# Antibody variants against a Larkinella LytTR family transcriptional regulator

The target is a LytTR family transcriptional regulator from Larkinella: MLIPSSSSSGSVTSDSVLQLYFRGSRQHVFQSSDLVCLQGDGNYTWLHWRDHPSIIMPKTLKQLAGILPAESFARVHRNSIVNCQYVERVERLKTGLGAIHLKNGMVVPISRRRWELIYDLLRNA

The starting antibody Fv, numbered sequentially along each chain, is: VH: QVQLVQSGAEVKKPGASVKVSCKAFGYTFTTYLIHWVRQAPGQGLEWVGWIFHDDSYTRYAQKFQGRVTMTRDTSISTAYMELSRLRSDDTAVYYCARSTEIYPGIFDSWGQGTMVTVSS VL: DIQMTQSPSSVSASVGDRVTIACQASQYISNYVNWYQQRPGKAPQLLIYATSNLQSGVPSRFSGSGSGTDFTLTINSLQPEDFATYYCQQLYKTTFTFGGGTKLEIK

Structure prediction before any mutation:
Amino acid sequence: MLIPSSSSSGSVTSDSVLQLYFRGSRQHVFQSSDLVCLQGDGNYTWLHWRDHPSIIMPKTLKQLAGILPAESFARVHRNSIVNCQYVERVERLKTGLGAIHLKNGMVVPISRRRWELIYDLLRNA
Amino acid sequence: QVQLVQSGAEVKKPGASVKVSCKAFGYTFTTYLIHWVRQAPGQGLEWVGWIFHDDSYTRYAQKFQGRVTMTRDTSISTAYMELSRLRSDDTAVYYCARSTEIYPGIFDSWGQGTMVTVSS
Amino acid sequence: DIQMTQSPSSVSASVGDRVTIACQASQYISNYVNWYQQRPGKAPQLLIYATSNLQSGVPSRFSGSGSGTDFTLTINSLQPEDFATYYCQQLYKTTFTFGGGTKLEIK
């Protein structure tokens, strides 16, 4: 389950703002609504944006999940989190495995264990 | 001044391996990615892959998967690219270039290039 | 992978001329195109990143524009040092493909 990093008490918050810290003390501010997909790669995670080149962060997928709005993002695979707003369609293969087609052209697998949960979440979007 | 200095030209036979080095000066080596890009004579630029920290944090273009290995020695600010099972069409100038992690596709500094010639 | 198609493959021009070089992506890439200059016998150098941002030290006679799939590099008032080969490059996907290059020759 994803937990927003900065939600305010008792209101719909602007937790869509992501403050990302990079080596060398550089800070960059992004909107979570622009983040399409996260893909883990060992101790690093790729962030794929709507309107920014892909970024590599020295953070695990789990660490980054903790700063994302839980209602907007879904962990669909052990190494992938998607922004539900960018899902174009969900495909179920004959093998019983699933794939998510994102609006930016990416195709992300859905783990077998997560299929039913993800299908229900994305059907209601 | 930011500078990337590469090892000298290499002449190899088909089937051999080559290891090219790229030594960094003038910046904090560990905060940048190192990319390798090659250029066959009279041809354009072709991305080979990148390395960030060590061989656990690499990505190679599909064409080179299985033949290329990228490593780093941060104690001497040096990156390496090794290409094995060389073919004549691997003849090219091999460049190293750097980028940040936030803009990994912006190659803002380049080495001088290393000519690798593969001939019988 | 995203294919980047440059045109023309070469162009002849005189000092003082204005030259426009085109680059087309095989899919939507927003504004994520870089341009590099390569003088004969030298390494490429970054000119423009993210379509229109001039790299530090690049003369203002260089400019870039475009979005989506179609991008241009424009050089106003060519100088002798501008005769080189120019490459576009996408940075939208992490495979960083380059265009085939445009050789700018003195007429």
């Amino acid at each position: 389950m994803l937990i927003p990093s900065s939600s305010s008490s008792g209101s719909v918050t602007s937790d869509s703002v992501l403050q990302l810290y990079f080596r060398g003390s550089r800070q960059h501010v992004f909107q979570s609504s622009d983040l399409v997909c996260l893909q883990g790669d060992g101790n690093y995670t790729w962030l794929h944006w709507r309107d920014h080149p892909s970024i590599i962060m020295p953070k695990t997928l789990k660490q980054l999940a903790g700063i994302l709005p839980a209602e907007s993002f879904a962990r669909v695979h052990r190494n992938s989190i998607v922004n539900c707003q960018y899902v174009e369609r969900v495909e179920r293969l004959k093998t019983g495995l699933g794939a998510i087609h994102l609006k930016n052209g990416m195709v992300v697998p859905i783990s077998r264990r997560r299929w039913e949960l993800i299908y229900d979440l994305l059907r209601n979007a | 001044q930011v500078q990337l200095v590469q090892s000298g030209a290499e002449v190899k036979k088909p089937g051999a391996s080559v290891k090219v080095s790229c030594k960094a000066f003038g910046y904090t080596f560990t905060t940048y990615l190192i990319h390798w890009v090659r250029q066959a004579p009279g041809q354009g630029l072709e991305w080979v892959g990148w390395i960030f920290h060590d061989d656990s944090y690499t990505r190679y273009a599909q064409k080179f998967q299985g033949r290329v290995t990228m490593t780093r020695d941060t104690s001497i600010s040096t990156a390496y690219m090794e290409l094995s099972r060389l073919r004549s069409d691997d003849t090219a100038v091999y460049y190293c270039a750097r980028s940040t992690e936030i803009y990994p596709g912006i190659f803002d500094s380049w080495g001088q290039g290393t000519m690798v010639t593969v001939s019988s | 992978d995203i294919q980047m198609t440059q045109s023309p493959s070469s162009v002849s021009a005189s000092v003082g001329d204005r030259v426009t070089i085109a680059c087309q992506a095989s899919q939507y890439i927003s504004n994520y195109v870089n341009w590099y200059q390569q003088r004969p016998g030298k390494a490429p150098q970054l000119l423009i990143y993210a379509t229109s941002n001039l790299q530090s030290g690049v003369p203002s006679r260089f400019s870039g524009s475009g979005s989506g799939t179609d991008f241009t590099l424009t050089i106003n008032s060519l100088q002798p040092e501008d005769f080189a080969t120019y490459y576009c490059q996408q940075l939208y996907k992490t495979t960083f493909t380059f265009g085939g290059g445009t050789k700018l020759e003195i007429k």

All structures and binding outcomes described here come from computation, not measurement.

Design 1. Changing light-chain threonine 94 to leucine is predicted to diminish binding. Thr94 rests against target Trp46 in the parent, the best design so far. The variant cannot be placed reliably on the target, so crowding by the larger leucine is only a possible explanation.

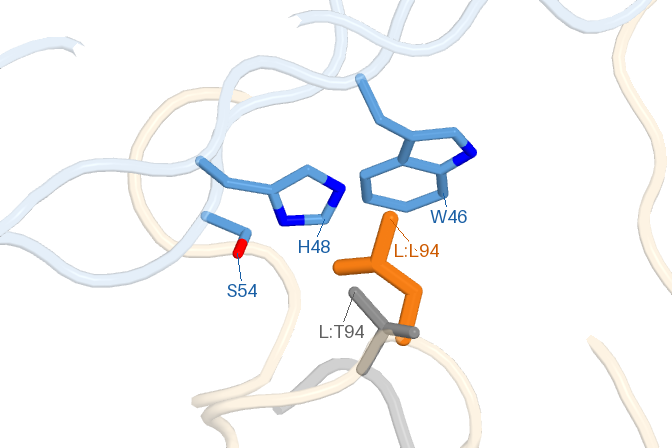
Light-chain threonine 94 to leucine near target Trp46, His48 and Ser54, with the old side chain gray, the new one orange and target residues blue. In every panel, a dashed line is a polar contact in that particular model; the discussion ignores those that don't recur across predictions.

Design 2. With light-chain tyrosine 92 changed to alanine, the antibody is predicted to bind worse. Tyr92 only grazes target Arg50, Ser54 and Asn104, and the variant has no dependable binding geometry. The ring may support its own loop, since such marginal contacts hardly explain the loss.

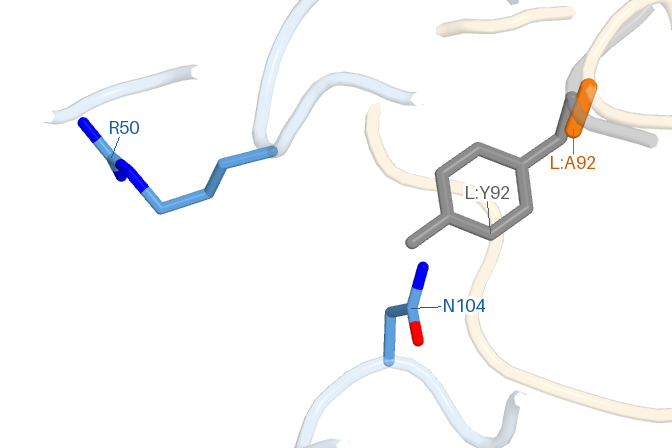
Light-chain tyrosine 92 to alanine, overlaid on the parent's pose, with target Arg50 and Asn104.

Design 3. Light-chain tyrosine 28 to proline is predicted to diminish binding, so the starting design remains the parent. Tyr28 merely brushes target Asp51, and the variant's placement is uncertain. Proline restricts the backbone and may distort CDR-L1.

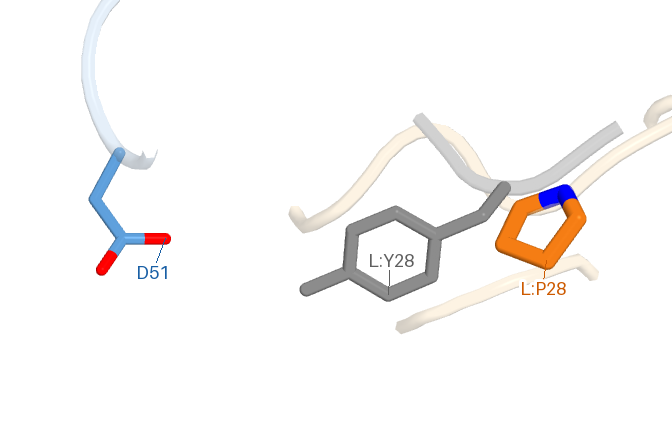
Light-chain tyrosine 28 to proline, overlaid on the parent's pose, with target Asp51.

Design 4. Changing heavy-chain glutamate 101 to leucine is predicted to boost binding greatly. In CDR-H3, Glu101 lies against target Phe22. Leucine keeps that contact, reaches target Ile56 and Pro58, and forms a backbone-to-backbone hydrogen bond with Ile56. This nonpolar patch probably suits leucine because burying a charge is costly. Elsewhere, heavy-chain Tyr57 gains packing and a hydrogen bond with target Asp41, while heavy-chain His53 loses its hydrogen bond to target Arg23. This design becomes the parent.

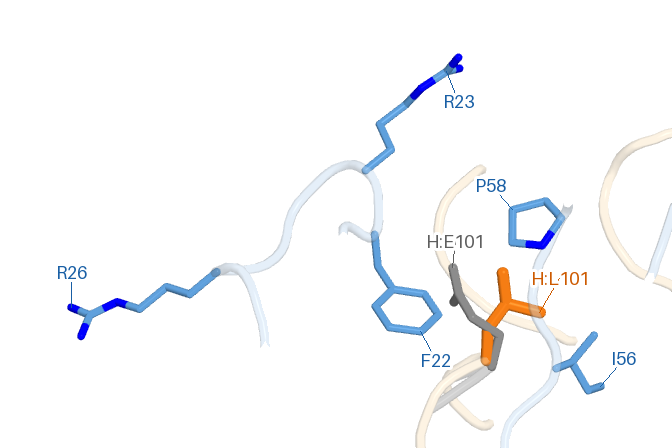
Heavy-chain glutamate 101 to leucine, with target Phe22, Arg23, Ile56 and Pro58.

Design 5. Light-chain leucine 91 to histidine leaves predicted binding about the same. Both side chains touch target Pro53 from CDR-L3, suggesting that this contact tolerates some polarity. The parent keeps its leucine.

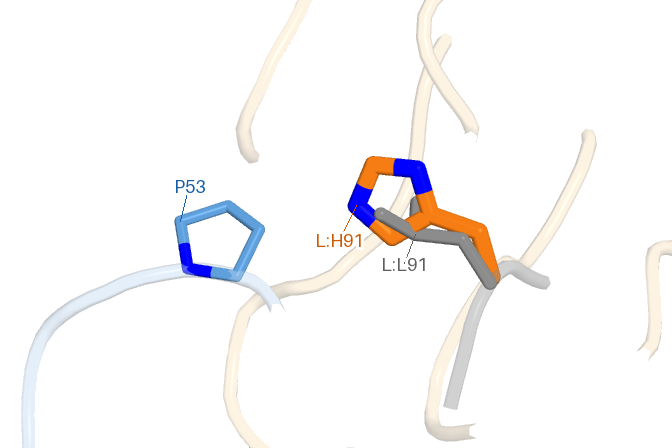
Light-chain leucine 91 to histidine, beside target Pro53.

Design 6. When heavy-chain tyrosine 57 changes to histidine, the design is predicted to bind far worse. Histidine still meets target Asp41 and Tyr44 from CDR-H2, but the hydrogen bond to Asp41 disappears. The shorter side chain probably cannot reach as the tyrosine hydroxyl does. Tyr57 stays.

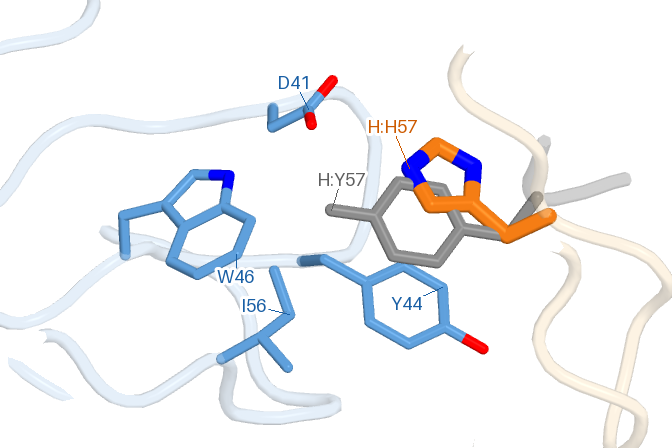
Heavy-chain tyrosine 57 to histidine, with target Asp41, Tyr44, Trp46 and Ile56.

Design 7. Heavy-chain arginine 59 to histidine is predicted to diminish binding. A salt bridge with target Asp41 gives way to a hydrogen bond, and heavy-chain Tyr57 loses its hold on Asp41 while gaining contact with target Asn43. Arginine, which is retained, probably suits the carboxylate better than the shorter, mostly neutral histidine.

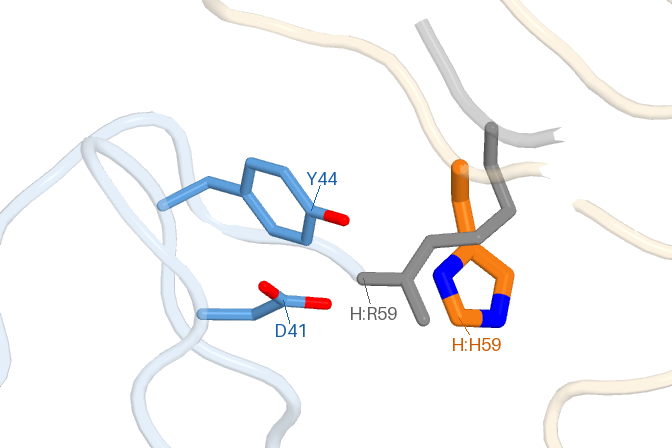
Heavy-chain arginine 59 to histidine, with target Asp41 and Tyr44.

Design 8. Changing heavy-chain phenylalanine 52 to methionine gives a design predicted to bind worse. Methionine preserves the contact with target Tyr44 and adds target Ile56. Heavy-chain Trp50 and Tyr57 gain contacts with target Trp46, while light-chain Tyr28 parts from target Asn104. These shifts do not readily explain the result, although a rigid ring may fit Tyr44 better. Phe52 remains.

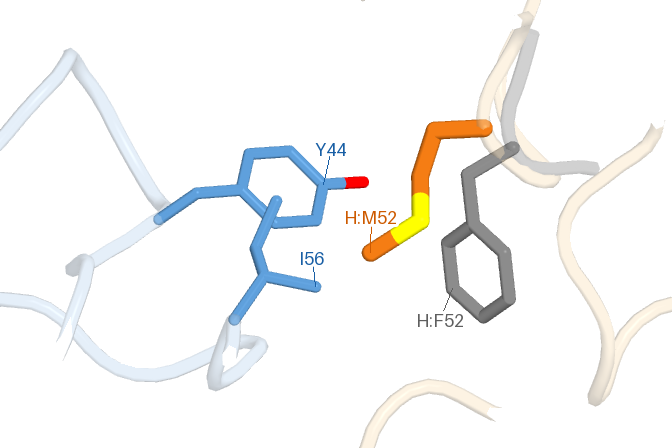
Heavy-chain phenylalanine 52 to methionine, with target Tyr44 and Ile56.

Design 9. Heavy-chain leucine 101 to isoleucine is predicted to diminish binding sharply, and leucine is kept. Whereas Leu101 fits against target Phe22, Ile56 and Pro58, the variant yields no trustworthy arrangement. Isoleucine is similarly nonpolar but branches closer to the main chain, which may disturb that fit or the backbone hydrogen bond with Ile56.

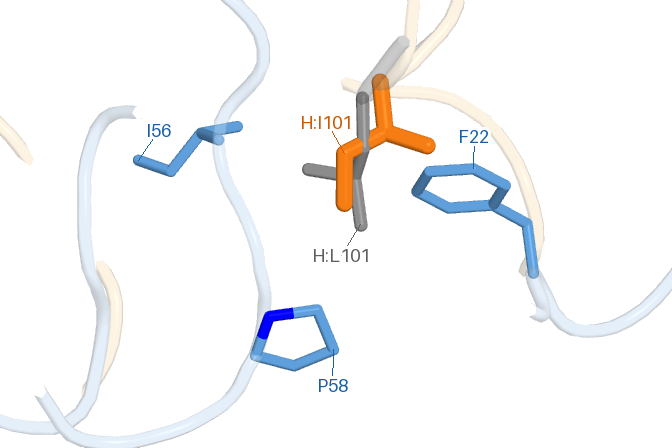
Heavy-chain leucine 101 to isoleucine, with target Phe22, Ile56 and Pro58.

Design 10. With heavy-chain isoleucine 102 changed to alanine, the antibody is predicted to bind worse. Ile102 nestles among target Phe22, His28, Phe30 and Ile55. Alanine reaches only Phe22, presumably leaving this largely nonpolar pocket underfilled. Light-chain Tyr92 also loses a hydrogen bond to the backbone of target Asn104. The change is dropped.

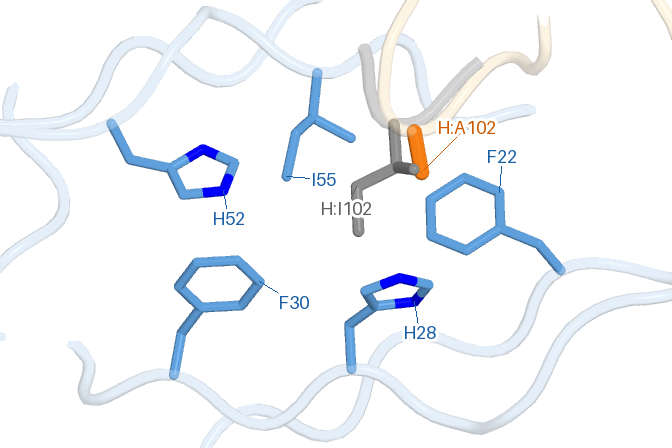
Heavy-chain isoleucine 102 to alanine, with target Phe22, His28, Phe30 and Ile55.

Design 11. Changing heavy-chain isoleucine 102 to threonine is predicted to diminish binding greatly. Threonine retains target Phe22, His28 and Ile55 but loses Phe30. It preserves more contact than alanine yet carries a larger penalty, which suggests that its hydroxyl is costly to bury here. The parent is unchanged.

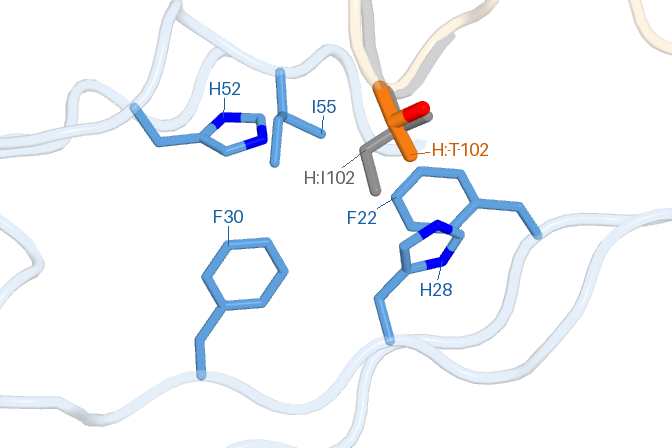
Heavy-chain isoleucine 102 to threonine, with target Phe22, His28, Phe30 and Ile55.

Design 12. Heavy-chain aspartate 54 to tryptophan produces a design predicted to bind worse. Aspartate's hydrogen bond to target Tyr44 is exchanged for contact with target Arg23, while heavy-chain Asp55 takes over the bond to Tyr44. A small acidic residue may suit the surroundings of Arg23 better than a bulky ring. Asp54 stays.

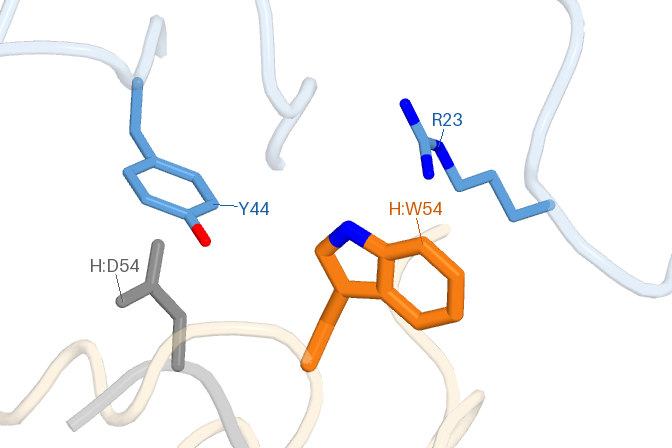
Heavy-chain aspartate 54 to tryptophan, with target Arg23 and Tyr44.

Design 13. Light-chain tyrosine 28 to methionine is predicted to boost binding. In the current parent, Tyr28 leans on target Asn104 and Gly105, which methionine only skims. Heavy-chain Tyr57 gains a hydrogen bond to target Trp46, light-chain Leu91 shifts from target Pro53 to Trp46, and light-chain Tyr92 loses its bond to the backbone of target Asn104. The benefit may come from this resettling rather than from methionine's own contacts. The change is carried forward.

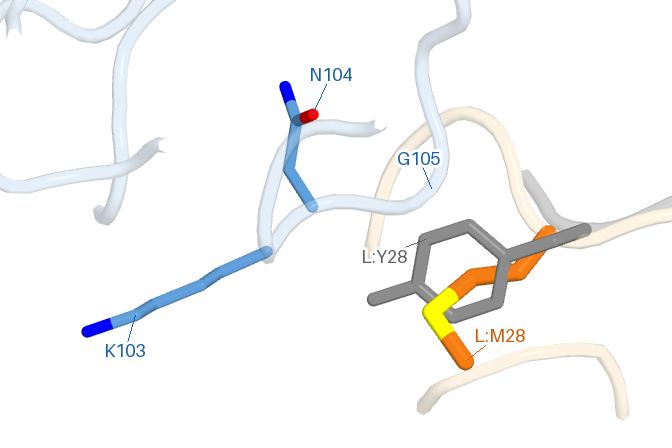
Light-chain tyrosine 28 to methionine, with target Lys103, Asn104 and Gly105.

Design 14. When heavy-chain histidine 53 changes to proline, the design is predicted to bind better, and it replaces the parent. Neither residue touches the target consistently. The backbone of heavy-chain Thr30 gains a hydrogen bond to target Arg23, while heavy-chain Tyr57 loses its packing against target Asp41 and its bond to target Trp46. Proline may favor a useful CDR-H2 shape, but the contacts leave the cause open.

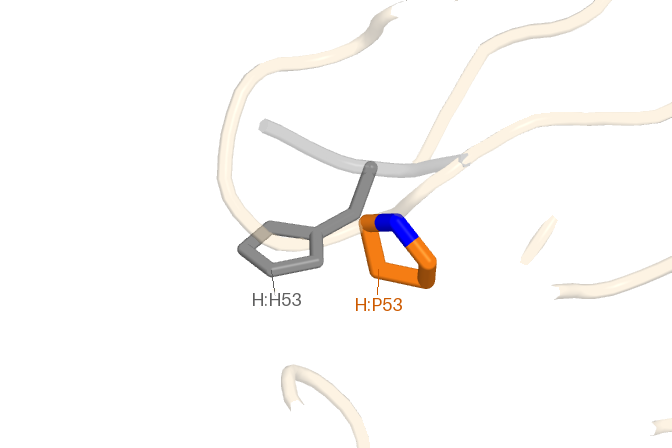
Heavy-chain histidine 53 to proline, with no target residue near enough to be drawn.

The best design overall is design 14, which is predicted to bind far better than the start. It combines heavy-chain glutamate 101 to leucine, light-chain tyrosine 28 to methionine and heavy-chain histidine 53 to proline.

Its sequence is: VH: QVQLVQSGAEVKKPGASVKVSCKAFGYTFTTYLIHWVRQAPGQGLEWVGWIFPDDSYTRYAQKFQGRVTMTRDTSISTAYMELSRLRSDDTAVYYCARSTLIYPGIFDSWGQGTMVTVSS VL: DIQMTQSPSSVSASVGDRVTIACQASQMISNYVNWYQQRPGKAPQLLIYATSNLQSGVPSRFSGSGSGTDFTLTINSLQPEDFATYYCQQLYKTTFTFGGGTKLEIK

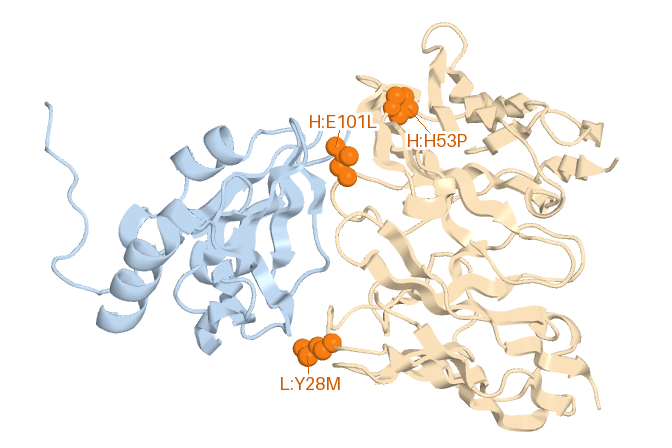
The final complex, with the target pale blue, the antibody pale orange and side chains that differ from the start as orange spheres.

Against this target, the predictions favor closely fitted nonpolar side chains in CDR-H3: heavy-chain Leu101 against target Phe22, Ile56 and Pro58, and heavy-chain Ile102 against target Phe22, His28 and Ile55. In CDR-H2, they favor the hydroxyl of heavy-chain Tyr57 and the positive charge of heavy-chain Arg59 at target Asp41, with the ring of heavy-chain Phe52 on target Tyr44. They also prefer acidic heavy-chain Asp54, which forms a salt bridge with target Arg23 in the final model.

Around this core, light-chain Tyr32 meets target residues 51 to 53, and heavy-chain Trp50 and light-chain Thr94 touch target Trp46. Heavy-chain Pro53 and light-chain Met28 appear to help indirectly.

In the heavy chain, the predictions disfavor glutamate or isoleucine at 101, a small or polar residue at 102, histidine at 57 or 59, methionine at 52 and tryptophan at 54. In the light chain, they disfavor proline at 28, alanine at 92 and leucine at 94.